Reading a designed interface on a RelE/ParE family toxin, one swap at a time

The target is a type II toxin-antitoxin system toxin of the RelE/ParE family, from Actinomycetes; the chain shown may be one domain of it. The binder is a 63-residue miniprotein. Every structure and every binding outcome described here is computed by a model, not measured, and whether any of these designs really binds is unknown.

Target sequence: MPPQYLSASTGGGSLTSRRWRFYKTRNDKDVVREDLKSLGAGARAAILEAMKRVVRQEHMPYEQESVGNGLFAVRVFFADCTYRLLYSPVGSHDQVLLALHVINKKDRKLPKAAKDLAIERLKDWTVRD
Starting binder sequence: DYSHLKTDSDITLEVFFLVSDFQNSGKGFSKKEIHDKIIKKIEKYLTPSQKEVAENAIRDFLA

In silico complex, binder last:
Amino acid sequence: MPPQYLSASTGGGSLTSRRWRFYKTRNDKDVVREDLKSLGAGARAAILEAMKRVVRQEHMPYEQESVGNGLFAVRVFFADCTYRLLYSPVGSHDQVLLALHVINKKDRKLPKAAKDLAIERLKDWTVRD
Amino acid sequence: DYSHLKTDSDITLEVFFLVSDFQNSGKGFSKKEIHDKIIKKIEKYLTPSQKEVAENAIRDFLA
């Protein structure tokens, strides 16, 4: 019978599943939590459900989009609006999805200012490691 | 302080952030440990029906 006392870190077990992490400013402000709190309860629920599907890789193709510069979006259509949660995979094996900004627009286009803010936050996070 | 947890939506959002905090702590908590730690933090601010909302949300987010 083979020995079962070897460390799980060296020989066994499932890979750690992907997980969400939320960007906080240098003053520890939960800016992404505030973005989500600013939404109506229905839109917030739809975004959280889409985030669960995306992190588990169980999402529909339209629920995730590449927006360039290493950024992606969780995309949700709710009540005649398009909502986007901007994120970037981080960590040594991209197992952490870093949520950076949440926006809503009636049209389908991602505003440049929202993309720029997410880029700035990703740079800030990367420098502060 | 979790006295702001008034609606099911408030509870669900808070649970999502707490699950994330424990998952990213670096301490390797099991699903059961995360569940128990979240409930211990918030249960005194909740009615019994709100506690069930929280428990369902924890289970759903950790599934």

The starting design lays its first helix across a strand of the target (R19 to F22) and nearby target helices. Binder L13, F16 and F17 supply the nonpolar core, meeting target residues such as F22, L36, L48 and M51. Around them, binder E14 forms a salt bridge with target R33, S9 hydrogen-bonds to target R44, and S20, Q23 and N24 hold the target strand. At the far end of the binder, D60 and F61 on helix 3 meet target K52 and R56. Each variant below is compared with the parent sequence, the best design so far, which changes only when a variant is predicted to be better.

Q: What happens when D10→E/F17→Y/D60→P changes two positions on the binder's helix 1 and one on helix 3?
A: The predicted effect is negative, and the parent sequence stays. Binder Y17 still packs on target F22 and R33 and gains a hydrogen bond to the backbone of R33, but loses L36. P60 keeps a backbone hydrogen bond to target R56 but not the salt bridge D60 makes with K52. Losing that charge pairing may contribute, though the three swaps cannot be separated here.

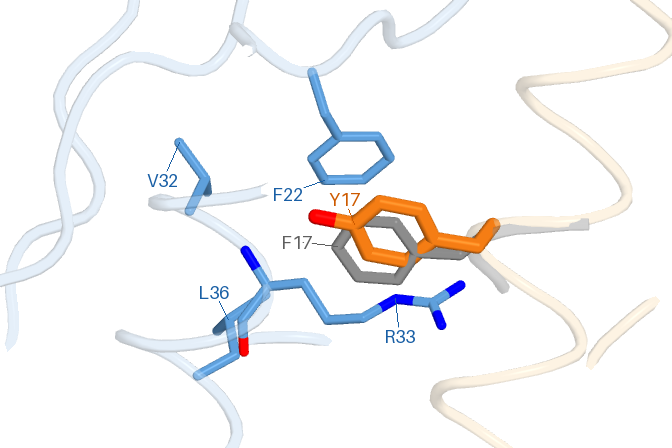
Close-up of F17→Y, with the old side chain gray, the new one orange and target residues F22, V32, R33 and L36 blue. Here and below, any dashes link polar atoms that lie close in one sampled model; some don't hold up in repeat predictions, and the text doesn't count them.

Q: How does F29→Y/R59→K/F61→S fare, with one swap in a loop and two on helix 3?
A: This variant is expected to help, and all three swaps join the parent sequence. The contacts do not explain why. Binder positions 29 and 59 have no steady target contact before or after, while S61 gives up most of F61's packing on target K52 and its backbone hydrogen bond to R56. Elsewhere, binder F16 now also packs on K52. No single swap can be given the credit.

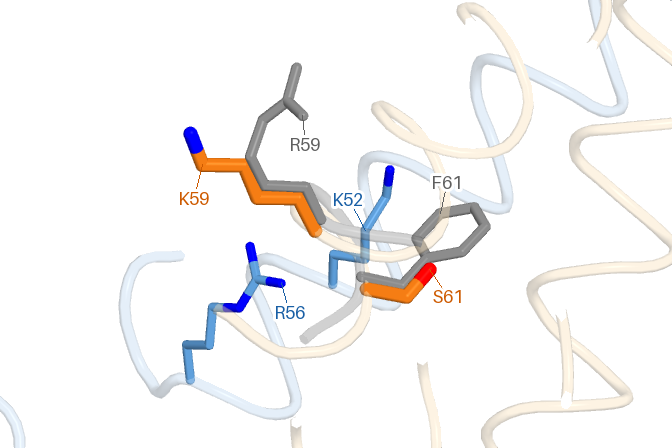
Close-up of F61→S and R59→K, with target residues K52 and R56.

Q: On helix 1, E14 faces target R33. What does E14→Q do?
A: It is expected to hurt badly, so the parent sequence stands. E14 forms a salt bridge with target R33; for the variant, the model cannot settle on a trustworthy placement, so no new contacts can be read. Glutamine is similar in size but uncharged, which suggests that the negative charge matters here.

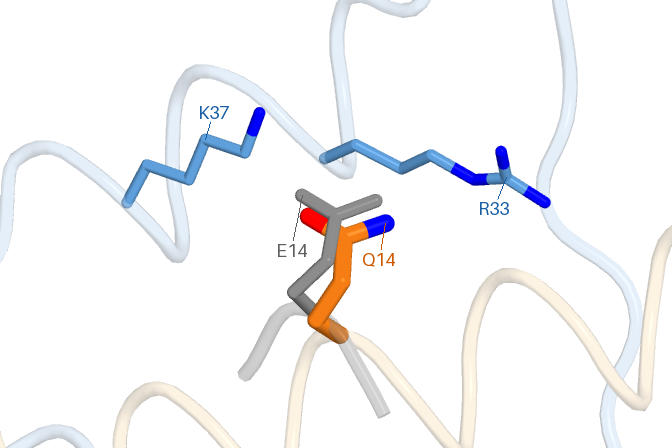
Close-up of E14→Q, with target residues R33 and K37.

Q: What if E14→D/F16→E/A63→G shortens one acid, puts another in place of an aromatic residue, and trims the binder's C-terminal end?
A: The predicted effect is strongly negative, and none of the swaps is kept. In the parent sequence, F16 packs on target W20, F22, L48, M51 and K52, while A63 only grazes R56. The variant has no dependable predicted placement. A charged side chain in F16's largely nonpolar surroundings is a likely problem, but the swaps were made together.

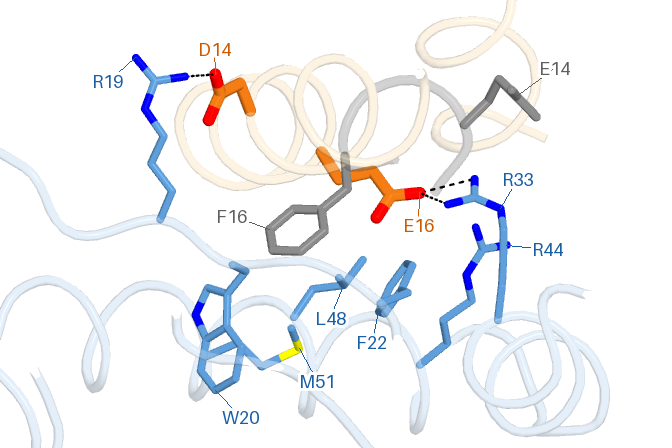
Close-up of F16→E and E14→D, with target residues R19, W20, F22, R33, R44, L48 and M51.

Q: F17 sits on helix 1 close to a positively charged target residue, R33. How does F17→D do?
A: It is predicted to be much worse, and F17 stays. F17 packs on target F22, R33 and L36, and with aspartate the model loses confidence in the whole arrangement. Aspartate is small and charged, so it probably cannot replace the nonpolar packing, even with an arginine nearby.

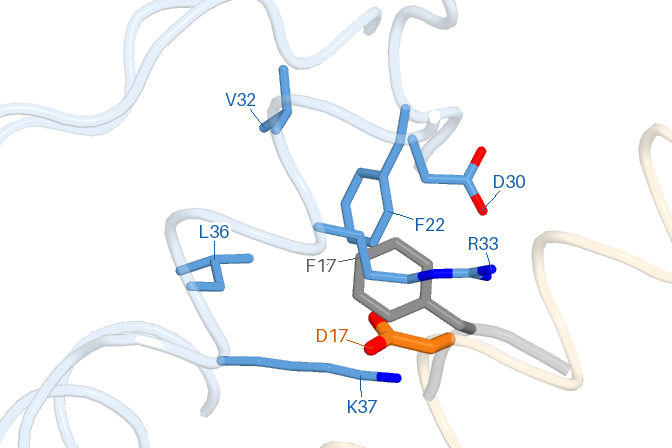
Close-up of F17→D, with target residues F22, D30, V32, R33, L36 and K37.

Q: Near the end of helix 1, Q23 lies against target R19. What does Q23→K change?
A: The predicted effect is negative, so Q23 remains. Lysine still packs on target R19, but the hydrogen bond from the binder's backbone at this position is gone. Placing one positive charge beside another is a plausible reason.

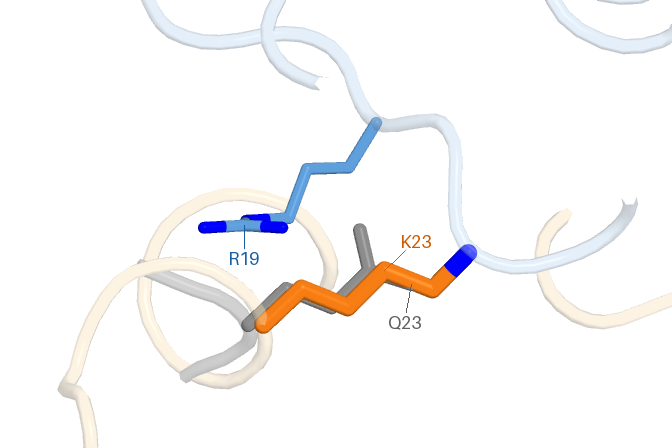
Close-up of Q23→K, with target residue R19.

Q: What follows from F16→Q/N24→W/A63→Q, with two swaps on helix 1 and one at the C-terminal end?
A: A large loss is predicted, and the parent sequence is unchanged. It has F16 in the nonpolar core and N24 hydrogen-bonding to target R19 and to the backbone of W20 while packing on R21. The variant's placement is too uncertain to read. Losing an aromatic residue at 16 and a polar one at 24 may both matter, but this variant cannot divide the blame.

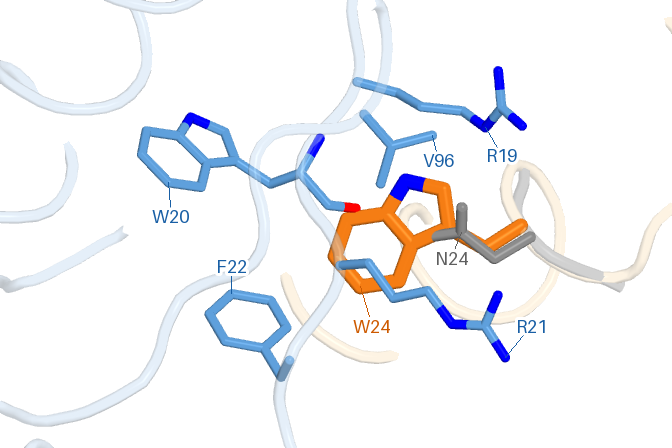
Close-up of N24→W, with the variant laid onto the earlier design's pose and target residues R19, W20, R21, F22 and V96.

Q: L13→W/Q23→E/A63→W brings in two large aromatics and a negative charge. How does it fare?
A: It is expected to hurt badly, and nothing is carried forward. The binder shifts on the target. W13 reaches target F22, L36, I47, L48 and M51, and E23 forms salt bridges with R19 and R21, yet S9 loses target R44 and F16 loses W20 and M51. Tryptophan's greater bulk may force the shift, although the combination leaves this open.

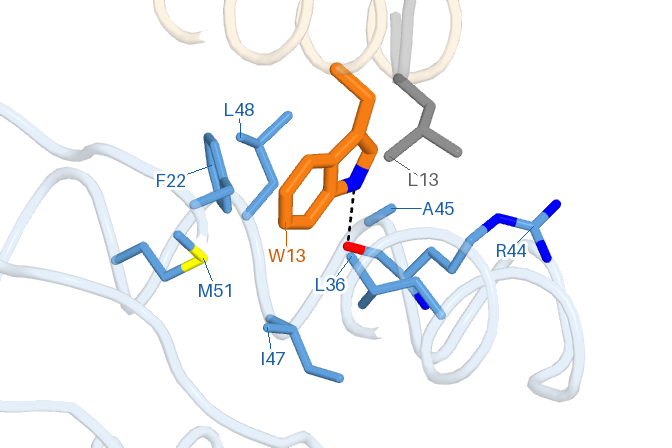
Close-up of L13→W, with target residues F22, L36, R44, A45, I47, L48 and M51.

Q: What does F17→Y do by itself, in the current parent sequence?
A: The predicted effect is again negative, and F17 is retained. Tyrosine packs on target F22 and R33 and hydrogen-bonds to the backbone of R33, but no longer packs on L36. The added polar hydroxyl seems to suit this nonpolar spot less well, and the new hydrogen bond does not make up for it.

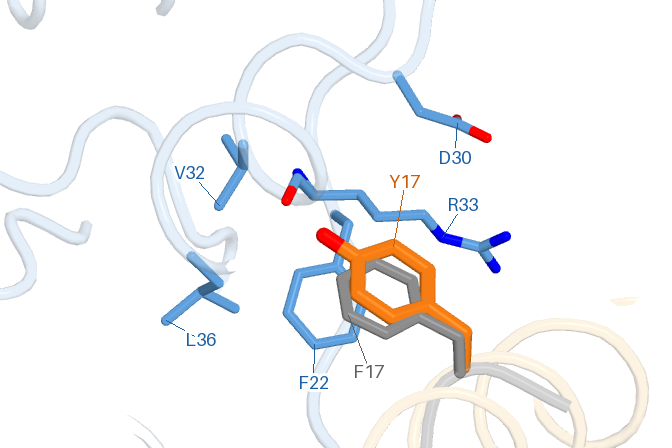
Close-up of F17→Y, with target residues F22, D30, V32, R33 and L36.

Q: And F17→Q, which trades the ring for a flexible polar side chain?
A: This one is predicted to be far worse, so it is dropped. Q17 hydrogen-bonds to target R33 and still packs on R33 and F22, but L36 is lost, and binder S20 no longer packs on F22. A polar side chain probably offers too little nonpolar surface here.

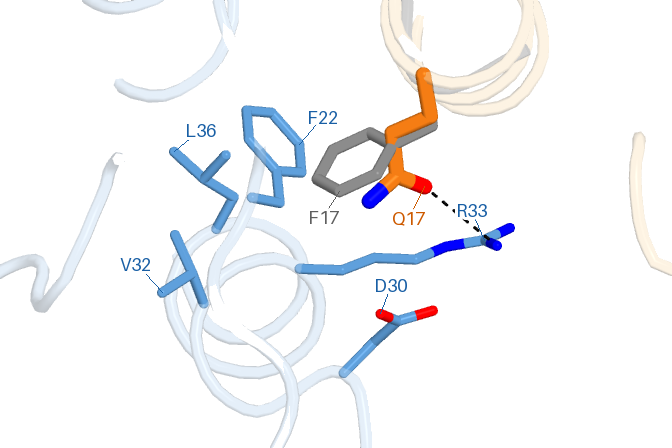
Close-up of F17→Q, with target residues F22, D30, V32, R33 and L36.

Q: Position 61, near the end of helix 3, now holds a small serine. What does S61→L do?
A: It is expected to help, and L61 enters the parent sequence. S61 makes only slight contact with target K52 and R56, whereas L61 packs on K52. The larger nonpolar side chain likely covers the lysine's carbon chain better.

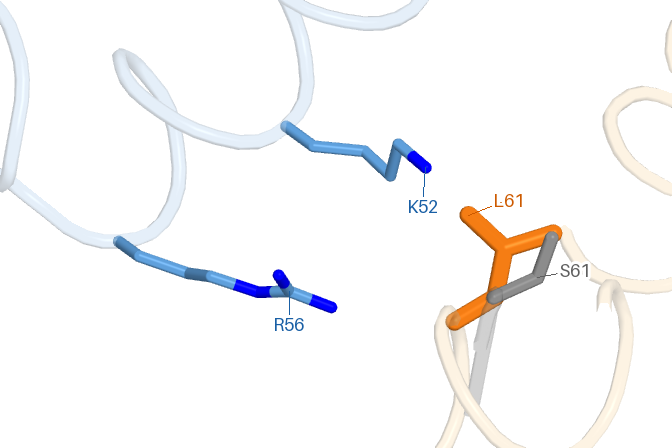
Close-up of S61→L, with target residues K52 and R56.

Q: F16→L keeps the helix 1 core nonpolar but removes the ring. Is that enough?
A: No: the predicted effect is strongly negative, and F16 stays. L16 still packs on target F22 and L48 but loses W20, M51 and K52. Leucine is smaller and not aromatic, so it probably fills this site poorly.

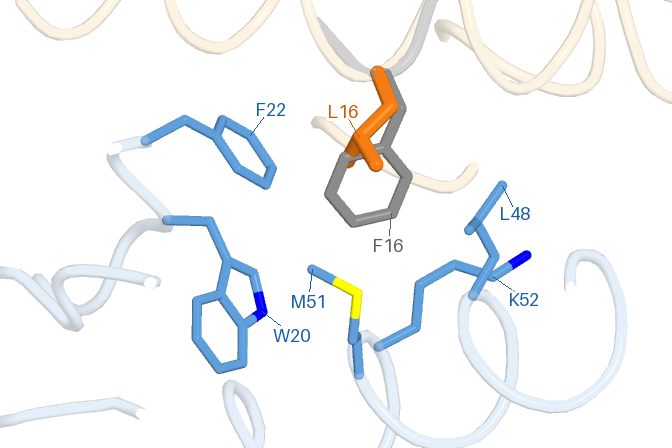
Close-up of F16→L, with target residues W20, F22, L48, M51 and K52.

Q: On helix 3, D60 sits among charged target residues. What does D60→Y bring?
A: The variant is expected to hurt, and D60 is kept. D60 forms salt bridges with target K52 and R56, despite the like charge of E49 nearby. Y60 packs on both K52 and R56 and hydrogen-bonds to target E58, but binder L61 loses its packing on K52. Giving up a negative charge between two positive residues is the likely cost.

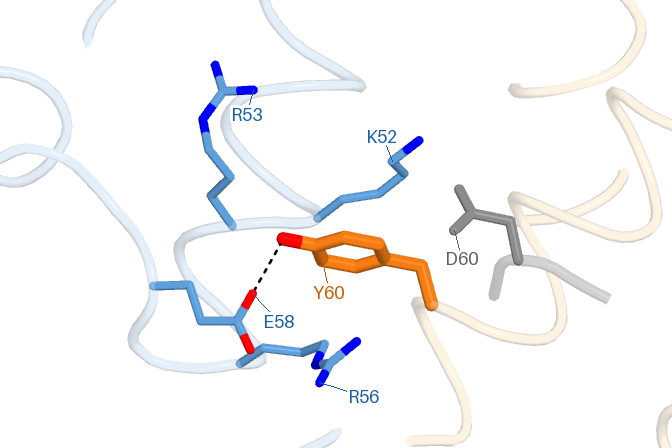
Close-up of D60→Y, with target residues K52, R53, R56 and E58.

Q: What if F17→S leaves only a very small side chain at position 17?
A: A large loss is predicted, and the parent sequence holds. S17 hydrogen-bonds to target R33, but the packing on F22, R33 and L36 disappears. Binder D10 gains a salt bridge with target R44, which does not rescue the variant. Serine is probably too small and polar for this site.

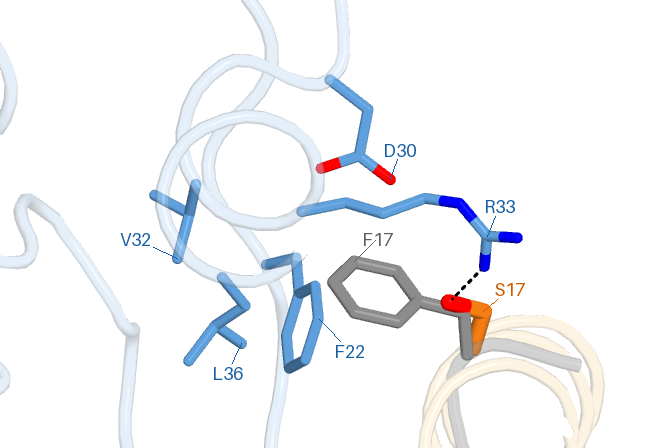
Close-up of F17→S, with target residues F22, D30, V32, R33 and L36.

Q: N24 lies at the target strand. How does N24→M, similar in reach but nonpolar, behave?
A: It is predicted to be far worse, so N24 remains. Methionine keeps the packing on target R21 but loses the hydrogen bonds to R19 and to the backbone of W20. A side chain that cannot form those bonds is the simplest explanation.

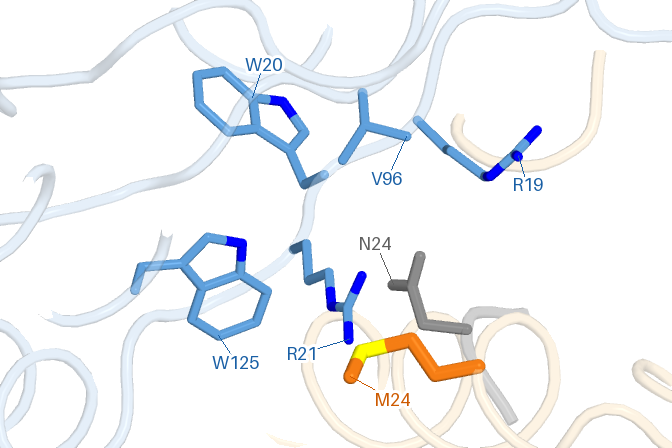
Close-up of N24→M, with target residues R19, W20, R21, V96 and W125.

Q: What does E14→D/F16→P/N24→Q do to three helix 1 contacts at once?
A: The predicted effect is negative, and no swap is kept. D14 retains the salt bridge with target R33. P16 packs only on F22, and Q24 packs on R21 without N24's hydrogen bonds. Lost packing and lost hydrogen bonds both fit the result, but the contacts do not explain why the drop is smaller than for F16→L alone.

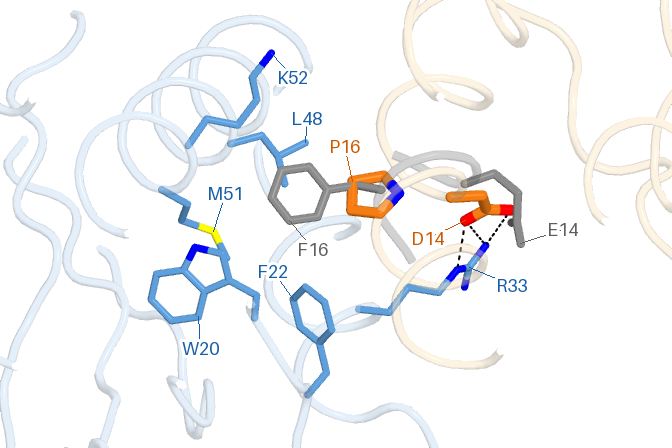
Close-up of F16→P and E14→D, with target residues W20, F22, R33, L48, M51 and K52.

Q: How does S9→A/S20→V/L61→Y fare, with two serines made nonpolar and a ring added on helix 3?
A: It is expected to hurt, and the parent sequence is unchanged. A9 keeps a hydrogen bond to target R44 through its backbone, V20 packs on W20 and F22 but loses S20's hydrogen bond to the backbone of W20, and Y61 still packs on K52. Binder E14 also loses its salt bridge with R33, while D21 gains one there. Removing S20's polar group may contribute, but the swaps are not separated.

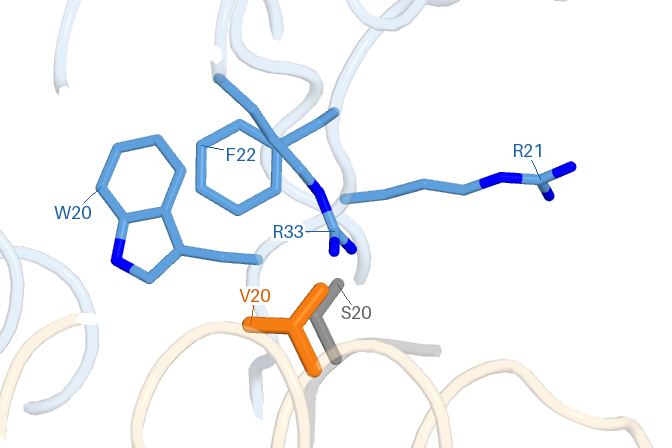
Close-up of S20→V, with target residues W20, R21, F22 and R33.

The best design overall is therefore the parent sequence carrying F29→Y, R59→K and F61→L, and it is predicted to be better than the start.

Final binder sequence: DYSHLKTDSDITLEVFFLVSDFQNSGKGYSKKEIHDKIIKKIEKYLTPSQKEVAENAIKDLLA

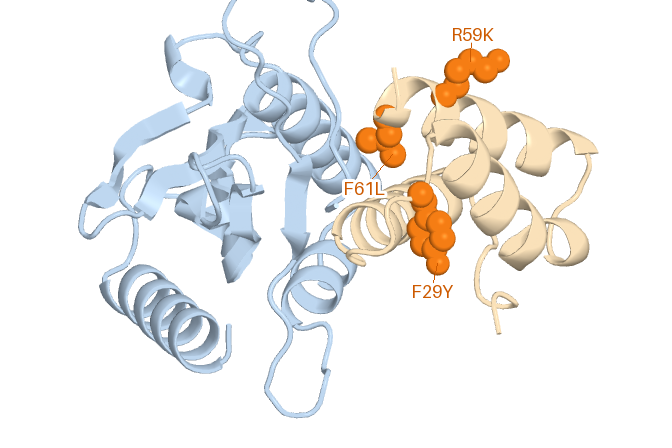
The whole final complex, with the target pale blue, the binder pale orange and the side chains that differ from the start shown as orange spheres.

What does this target want from a binder? The predictions favor a helix with phenylalanine at both 16 and 17. At 17, tyrosine is predicted to be worse, and glutamine, serine and aspartate much worse, even where a new hydrogen bond to target R33 forms. At 16, leucine alone is much worse; glutamate, glutamine and proline also appear only in losing variants, but always with other swaps.

Around that core, the predictions favor matching charge and polarity. Position 14 calls for a negative charge facing target R33: glutamine fails there, while aspartate can keep the salt bridge but is never tested alone. Position 24 favors asparagine, which hydrogen-bonds at the target strand. Position 23 is better without lysine beside target R19. Position 60 favors aspartate near target K52 and R56, and position 61 favors leucine over serine against K52. L13, S9 and S20 make useful-looking contacts, but their swaps come only in combinations, so their separate worth stays open, as do the roles of Y29 and K59.

Above all, avoid trading nonpolar packing at 16 or 17 for polar groups, and avoid judging a variant by its new contacts alone: several gain hydrogen bonds or salt bridges and are still predicted to be worse.